# Changing an antibody Fv against a Microbacterium DUF2795 protein

The target is a DUF2795 domain-containing protein from Microbacterium: MTASVSRLDRFLAGMEYPATTDDLVREATRDGLSDEDLAVLDALPAARFDSSFDVRRAMVARHELIAA

The starting Fv, with its heavy (H:) and light (L:) chains each numbered sequentially: VH: EVQLVESGGGLVQPGGSLRLSCAASGFTFGYSLMHWVRQAPGKGLEWVASILLGGGFTYYADSVKGRFTISADTSKNTAYLQMNSLRAEDTAVYYCARLTVDIIRGTTTIYWGQGTLVTVSS VL: DIQMTQSPSSLSASVGDRVTITCRASQSIDNRLAWYQQKPGKAPKLLIYSASTLQSGVPSRFSGSRSGTDFTLTISSLQPEDFATYYCQQSSNRGGFHRTFGQGTKVEIK

Computed backbone of the complex, before any changes:
């Protein structure tokens, strides 16, 4: 783990789970996350996530798919 | 390479409706938002509406809320602005803008169209 | 709503001059401020984002800075192609998604 945690990582850790993709985007907007972070969360598949780990895993998978 | 082309502007009477289109070509890789920004003749820039292109969340300036609707058809790479109950103060050049996030390169790029004129007059 | 008060409204300057334009936000927007250049009949062009980050392809004579809610665009040595109108724009999502532009600064040849 780095010496610092991103604003997005702190947001995901503080969310109440289970959470849907729509829940994440609504709460991230309310919390004032950046446009870049909103775009990343909004690109996740429509799903229900049981933990921040599951969200991060889905983010990594989405990044890899887009990179391919 | 990315081009944004607005269309649908014209002359309309107060109370009328108009639908603007913003067609994107030369698609770039990444996550995106679309914005409509307007500029009245001789005046400054004013944000109108935004849409997140993944899940379709929409946001509006107070001056247009309830009258304008932003939407997108990602299969056609096109965003729309439906404008209802138009007023003289809606007269402006309407620009679309696309913010694209390239998380691999760590870059964010914004693309602008050249605008389409909407005139609301009796 | 967050208001952006931009000053001056216009200025006259000569090629080679140092030009300073300021924007003040009515509340904290962190570093979420952009500077745009616009020439007549053209779409805005992004110069600076995140208060001080130079956009790719923008000459290094442009710089941005922040002190609290006061933001400054500086052109260190004005060039003929820099005569344009400049706008700041906040993109803070604090309290909800919204965007606000300053009223603009027209930079004219002296």
């Amino acid at each position: 783990m780095t010496a610092s945690v991103s604003r997005l990582d702190r947001f995901l850790a503080g969310m109440e789970y289970p959470a849907t993709t729509d829940d994440l985007v609504r709460e991230a907007t309310r919390d004032g996350l950046s446009d870049e972070d909103l775009a990343v969360l909004d690109a996740l598949p429509a799903a229900r996530f049981d933990s921040s780990f599951d969200v991060r895993r889905a983010m990594v998978a989405r990044h890899e798919l887009i990179a391919a | 390479e990315v081009q944004l082309v607005e269309s649908g502007g014209g002359l309309v009477q107060p109370g009328g409706s108009l639908r603007l289109s913003c067609a994107a070509s030369g698609f770039t890789f990444g996550y995106s938002l679309m914005h409509w920004v307007r500029q009245a003749p001789g005046k400054g820039l004013e944000w109108v509406a935004s849409i997140l292109l993944g899940g379709g969340f929409t946001y509006y300036a107070d001056s247009v809320k309830g009258r304008f609707t932003i939407s997108a058809d990602t299969s056609k790479n096109t965003a729309y602005l439906q404008m209802n109950s138009l007023r003289a103060e809606d007269t402006a050049v309407y620009y679309c803008a696309r913010l694209t996030v390239d998380i691999i390169r760590g870059t964010t790029t914004i693309y602008w169209g050249q605008g389409t004129l909407v005139t609301v007059s009796s | 709503d967050i208001q952006m008060t931009q000053s001056p409204s216009s200025l006259s300057a000569s090629v080679g001059d140092r030009v300073t334009i300021t924007c003040r936000a009515s509340q904290s927007i962190d570093n979420r401020l952009a500077w745009y250049q616009q020439k007549p009949g053209k779409a805005p062009k992004l110069l600076i984002y995140s208060a001080s980050t130079l956009q790719s392809g923008v000459p290094s004579r442009f710089s941005g800075s922040r002190s609290g809610t006061d933001f400054t665009l500086t052109i260190s040595s004005l060039q003929p192609e820099d005569f344009a109108t400049y706008y700041c724009q906040q993109s803070s999502n604090r309290g909800g998604f919204h965007r606000t532009f300053g009223q603009g600064t027209k930079v004219e040849i002296k």

Nothing here is measured in a lab: the structures and the effect of each change are computed predictions.

## H:L52I

Here H:L52I lowers predicted binding. In CDR-H2, H:L52 rests against target D42, whereas isoleucine only grazes target V25 and D42. CDR-H3 picks up some packing, but H:Y31 loses target V40 and L:R32 loses its hydrogen bond to the backbone of target G32. The two side chains are the same size, so branching closer to the backbone probably fits this spot less well. Leucine stays.

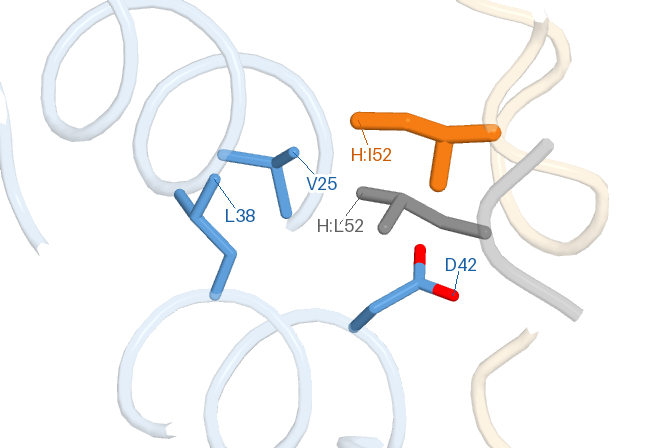
H:L52I, with the old side chain in gray, the new one in orange, and target V25, L38 and D42 in blue. In every panel, a dashed line is a polar contact in that particular model; the text follows the consensus of the predictions, so the two can differ.

## H:S32G

Mutant H:S32G has a predicted affinity similar to that of the starting design. This CDR-H1 serine makes only glancing contact with target A39, while glycine forms a backbone hydrogen bond to target D42. Packing shifts elsewhere: H:L99 gains target D35 and H:I103 gains target V40, but H:Y31 loses target A39 and V40, and H:I104 loses target A67. The gains and losses may cancel, and the change is not kept.

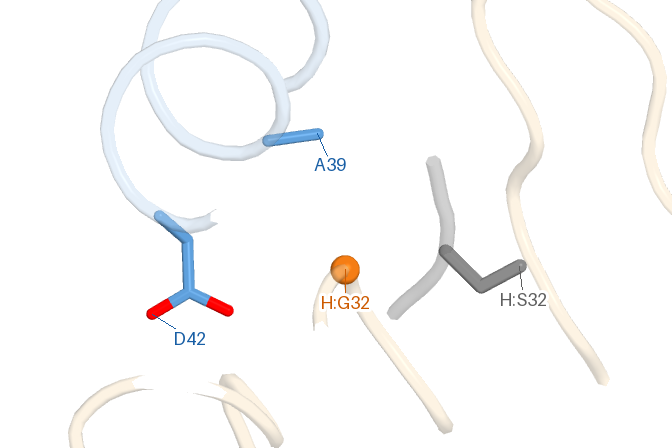
H:S32G beside target A39 and D42.

## L:N93Y

For the L:N93Y mutant, predicted affinity declines sharply. In CDR-L3, L:N93 lies against target G32 and hydrogen bonds to target D35 and the backbone of target L33. The mutant cannot be placed on the target with confidence, so its contacts are unknown. A bulky ring is plausibly a poor substitute for a small amide that bonds closely to a target loop. Asparagine stays.

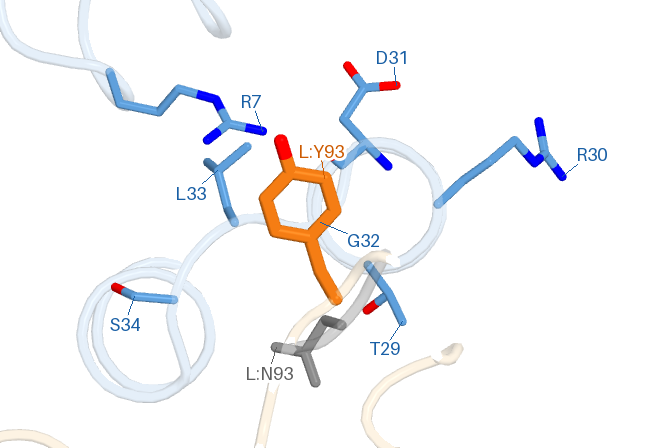
L:N93Y laid onto the earlier design's pose, with target R7 and T29 through S34.

## L:R99Y

Here L:R99Y greatly lowers predicted binding. L:R99, also in CDR-L3, forms a salt bridge with target D35. The modelled complex is too uncertain to show what tyrosine does instead, but a neutral side chain cannot supply the positive charge, which is the likely problem. Arginine stays.

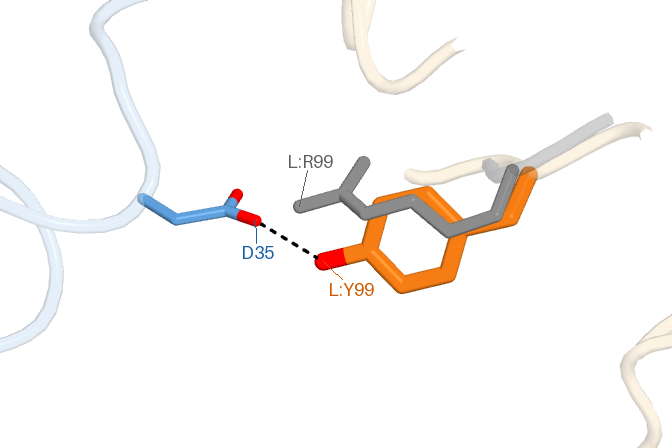
L:R99Y with target D35.

## H:G54N

Mutant H:G54N has a higher predicted affinity than the starting design. The CDR-H2 glycine hydrogen bonds to target D42 through its backbone. Asparagine preserves that bond and adds packing against target D42 and A43, while a salt bridge appears elsewhere between L:D30 and target R7. The new side chain seems to fill unused space without disturbing the backbone bond. This mutant becomes the best design so far.

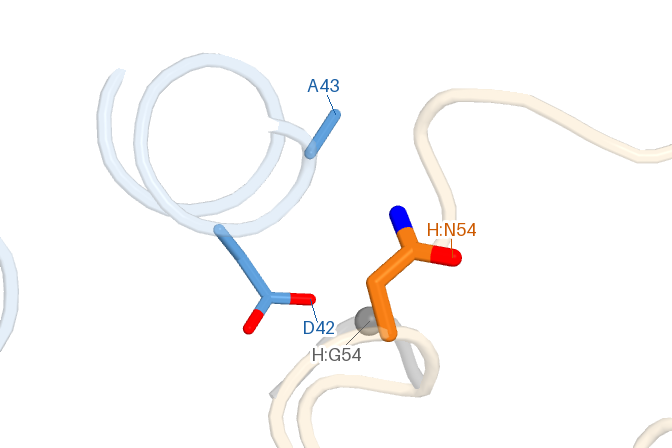
H:G54N beside target D42 and A43.

## H:I103T

For the H:I103T mutant, predicted affinity holds steady against the best design so far. In CDR-H3, H:I103 leans on target H63, while the smaller, more polar threonine only brushes target V40 and H63. That packing apparently contributes little. The change is not carried forward.

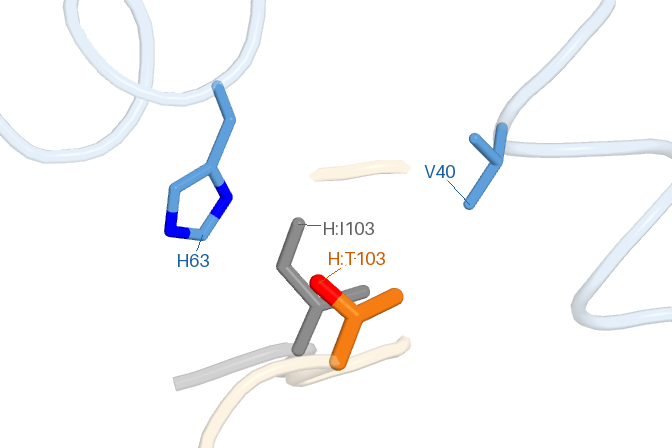
H:I103T with target V40 and H63.

## L:N93Y on top of H:G54N

Here L:N93Y, now alongside H:G54N, lowers predicted binding. Tyrosine makes a backbone hydrogen bond to target R7, and H:L99 gains contact with target D35. However, the asparagine's packing against target G32 and its hydrogen bonds to target L33 and D35 are gone. The new contacts appear not to repay that loss, so L:N93 stays.

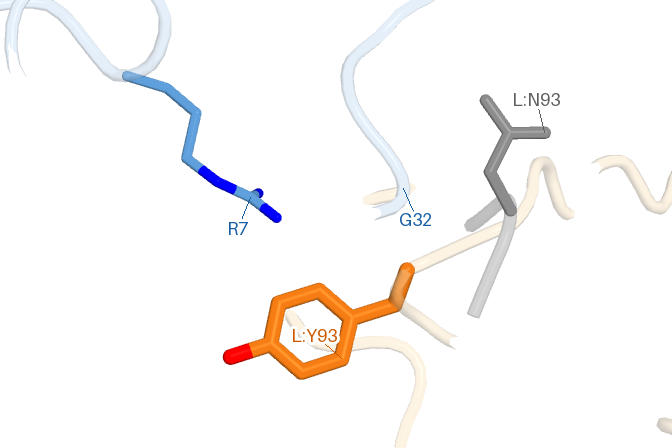
L:N93Y with target R7 and G32, the old binder laid onto the new pose.

## H:Y59A

Mutant H:Y59A has a lower predicted affinity than the best design so far. This CDR-H2 tyrosine sits against target T29 and hydrogen bonds to it, whereas alanine makes no consistent contact with the target. H:F57 picks up target T29 but lets go of target D22, and H:I104 loses target A67. The tyrosine's reach and hydroxyl may both matter, though this mutant cannot separate them. Tyrosine stays.

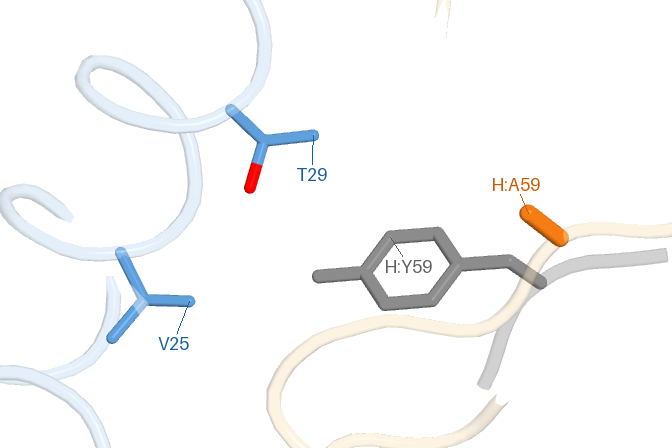
H:Y59A with target V25 and T29.

## H:Y31F

For the H:Y31F mutant, predicted affinity declines. In the best design so far, this CDR-H1 ring nestles among target A39, V40, A43 and I66. Phenylalanine keeps all of these and adds target R62, so the contacts do not explain the decline. In the starting design the tyrosine also hydrogen bonds to target H63, hinting at a role for the hydroxyl, but that bond is already absent before this change. Tyrosine stays.

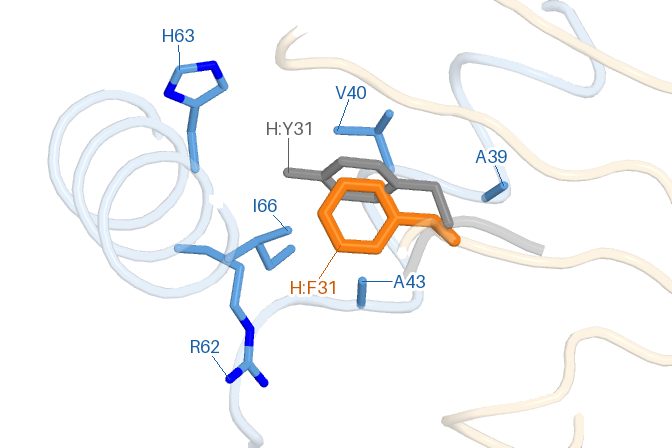
H:Y31F among target A39, V40, A43, R62, H63 and I66.

## L:F97L

Here L:F97L keeps predicted binding steady. The CDR-L3 phenylalanine presses against target L38, while leucine only skims target D35 and L38. A smaller hydrophobic side chain seems adequate, but it brings no gain and is not adopted.

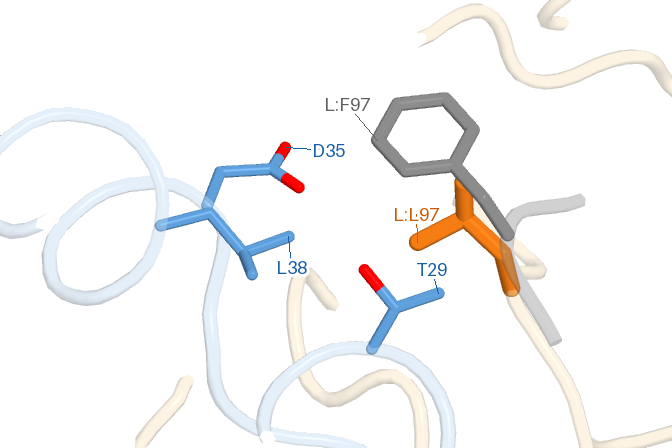
L:F97L with target T29, D35 and L38.

## L:R99I

Mutant L:R99I has a far lower predicted affinity than the best design so far. The salt bridge to target D35 gives way to a faint contact. H:Y31 gains a hydrogen bond to the backbone of target H63 and L:F97 meets target D35, while H:I104 loses target A67 and L:R32 loses its bond to target G32. Aromatic and aliphatic replacements are both costly, which suggests that the charge is what matters. Arginine stays.

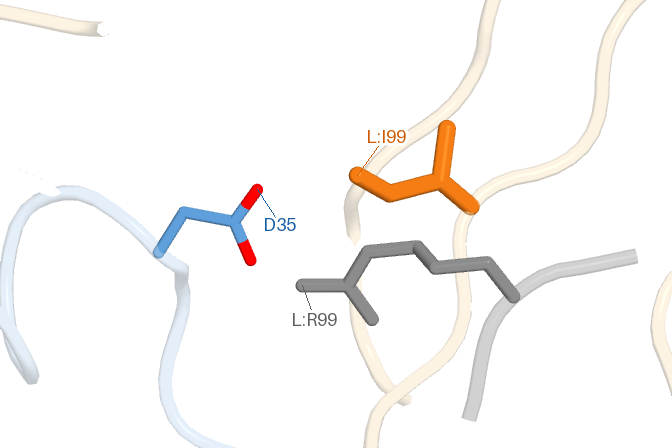
L:R99I with target D35.

## H:F57N

For the H:F57N mutant, predicted affinity holds steady. In CDR-H2, H:F57 lies across D22, V25 and R26 on a target helix, and asparagine scarcely reaches target D22 and V25. Elsewhere, L:R32 gains a hydrogen bond to the backbone of target L33, and H:I104 loses target A67. The ring's packing appears dispensable, or is offset by the new bond. The change is not kept.

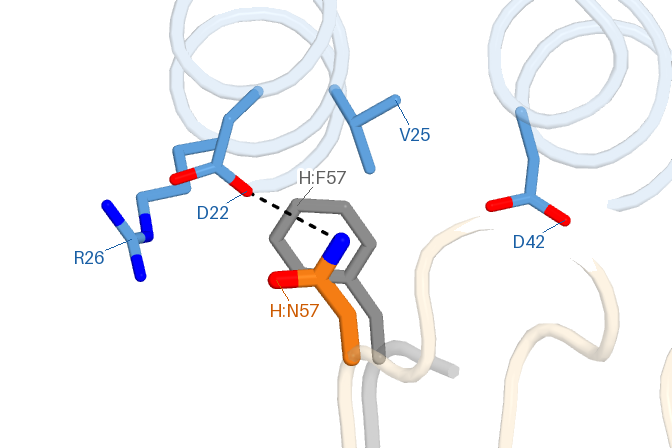
H:F57N with target D22, V25, R26 and D42.

## H:G55T

Here H:G55T greatly raises predicted binding. This CDR-H2 glycine offers target D42 only a backbone hydrogen bond. Threonine retains it, adds another hydrogen bond and settles against the same aspartate. A short side chain with a hydroxyl suits a nearby carboxylate, and this probably explains the gain, which comes even though H:I104 loses target A67 and the salt bridge from L:D30 to target R7 disappears. H:G54N/H:G55T becomes the best design so far.

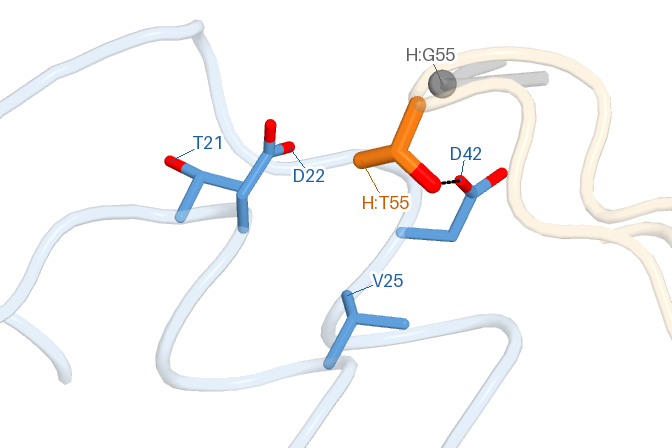
H:G55T with target T21, D22, V25 and D42.

## H:I103T on top of H:G54N/H:G55T

Mutant H:I103T has a predicted affinity similar to that of the best design so far. This time threonine replaces the isoleucine's packing against target H63 with a hydrogen bond to it. Histidine can take part in either kind of contact, and the trade looks about even. Isoleucine stays.

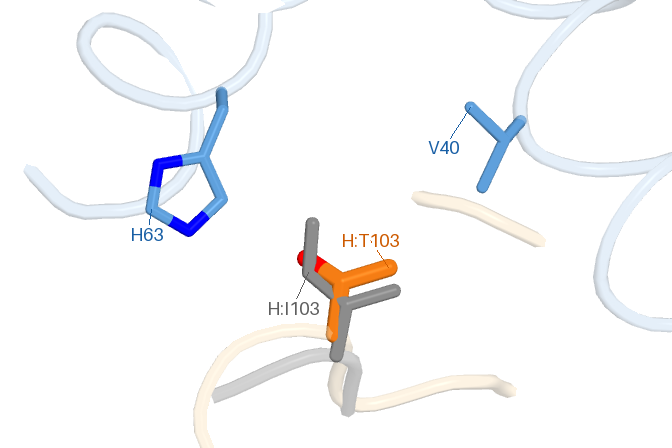
H:I103T beside target V40 and H63.

## H:F57K

For the H:F57K mutant, predicted affinity declines steeply. Lysine keeps the ring's contact with target V25 but loses target D22 and R26, while H:N54 gains target A43. Lost packing alone is an unlikely cause, since asparagine also sheds it at little cost, albeit before H:G55T is present. A positive charge near target R26 may be unfavorable, especially as lysine forms no salt bridge with target D22. Phenylalanine stays.

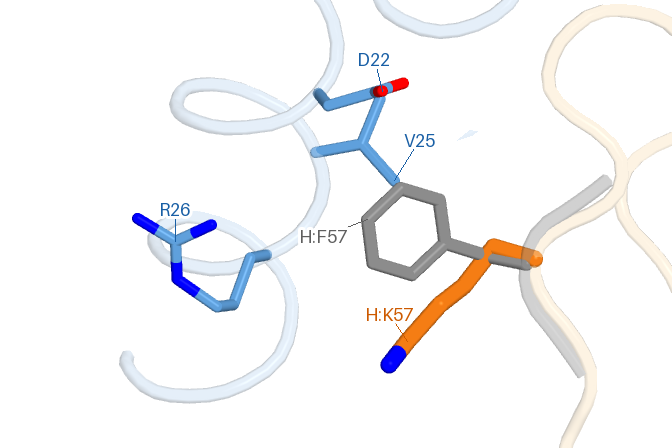
H:F57K with target D22, V25 and R26.

## H:G54N/H:G55T in the whole complex

The best design overall carries H:G54N/H:G55T. It is predicted to bind far better than the starting design, and its interface is modelled with confidence.

Its sequence is: VH: EVQLVESGGGLVQPGGSLRLSCAASGFTFGYSLMHWVRQAPGKGLEWVASILLNTGFTYYADSVKGRFTISADTSKNTAYLQMNSLRAEDTAVYYCARLTVDIIRGTTTIYWGQGTLVTVSS VL: DIQMTQSPSSLSASVGDRVTITCRASQSIDNRLAWYQQKPGKAPKLLIYSASTLQSGVPSRFSGSRSGTDFTLTISSLQPEDFATYYCQQSSNRGGFHRTFGQGTKVEIK

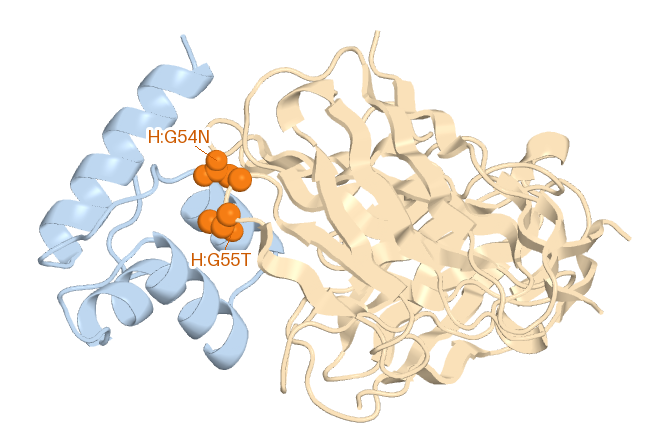
The whole final complex, with the target in pale blue, the binder in pale orange, and the H:N54 and H:T55 side chains as orange spheres.

## What this target wants from a binder

The predictions favor a binder that gives good partners to the target aspartates D42 and D35. At target D42, they favor CDR-H2 backbone hydrogen bonds from H:L53, H:N54 and H:T55, reinforced by small polar side chains: asparagine at H:54 and especially threonine at H:55. Beside them, H:52 does better with leucine than isoleucine. At target D35, they favor the positive charge of L:R99 and the compact amide of L:N93, which also holds the adjoining target loop.

Around these anchors, the predictions favor tyrosine at H:31, against target A39, V40, A43 and I66, and at H:59, where it reaches target T29. There is more freedom elsewhere, with threonine at H:103, leucine at L:97, asparagine at H:57 and glycine at H:32 each leaving predicted binding about the same.

The largest predicted losses come from an uncharged replacement for L:R99, a bulky ring at L:93 or lysine at H:57, so these are the first things to avoid. Trimming H:Y59 to alanine or removing the hydroxyl of H:Y31 is also expected to weaken binding.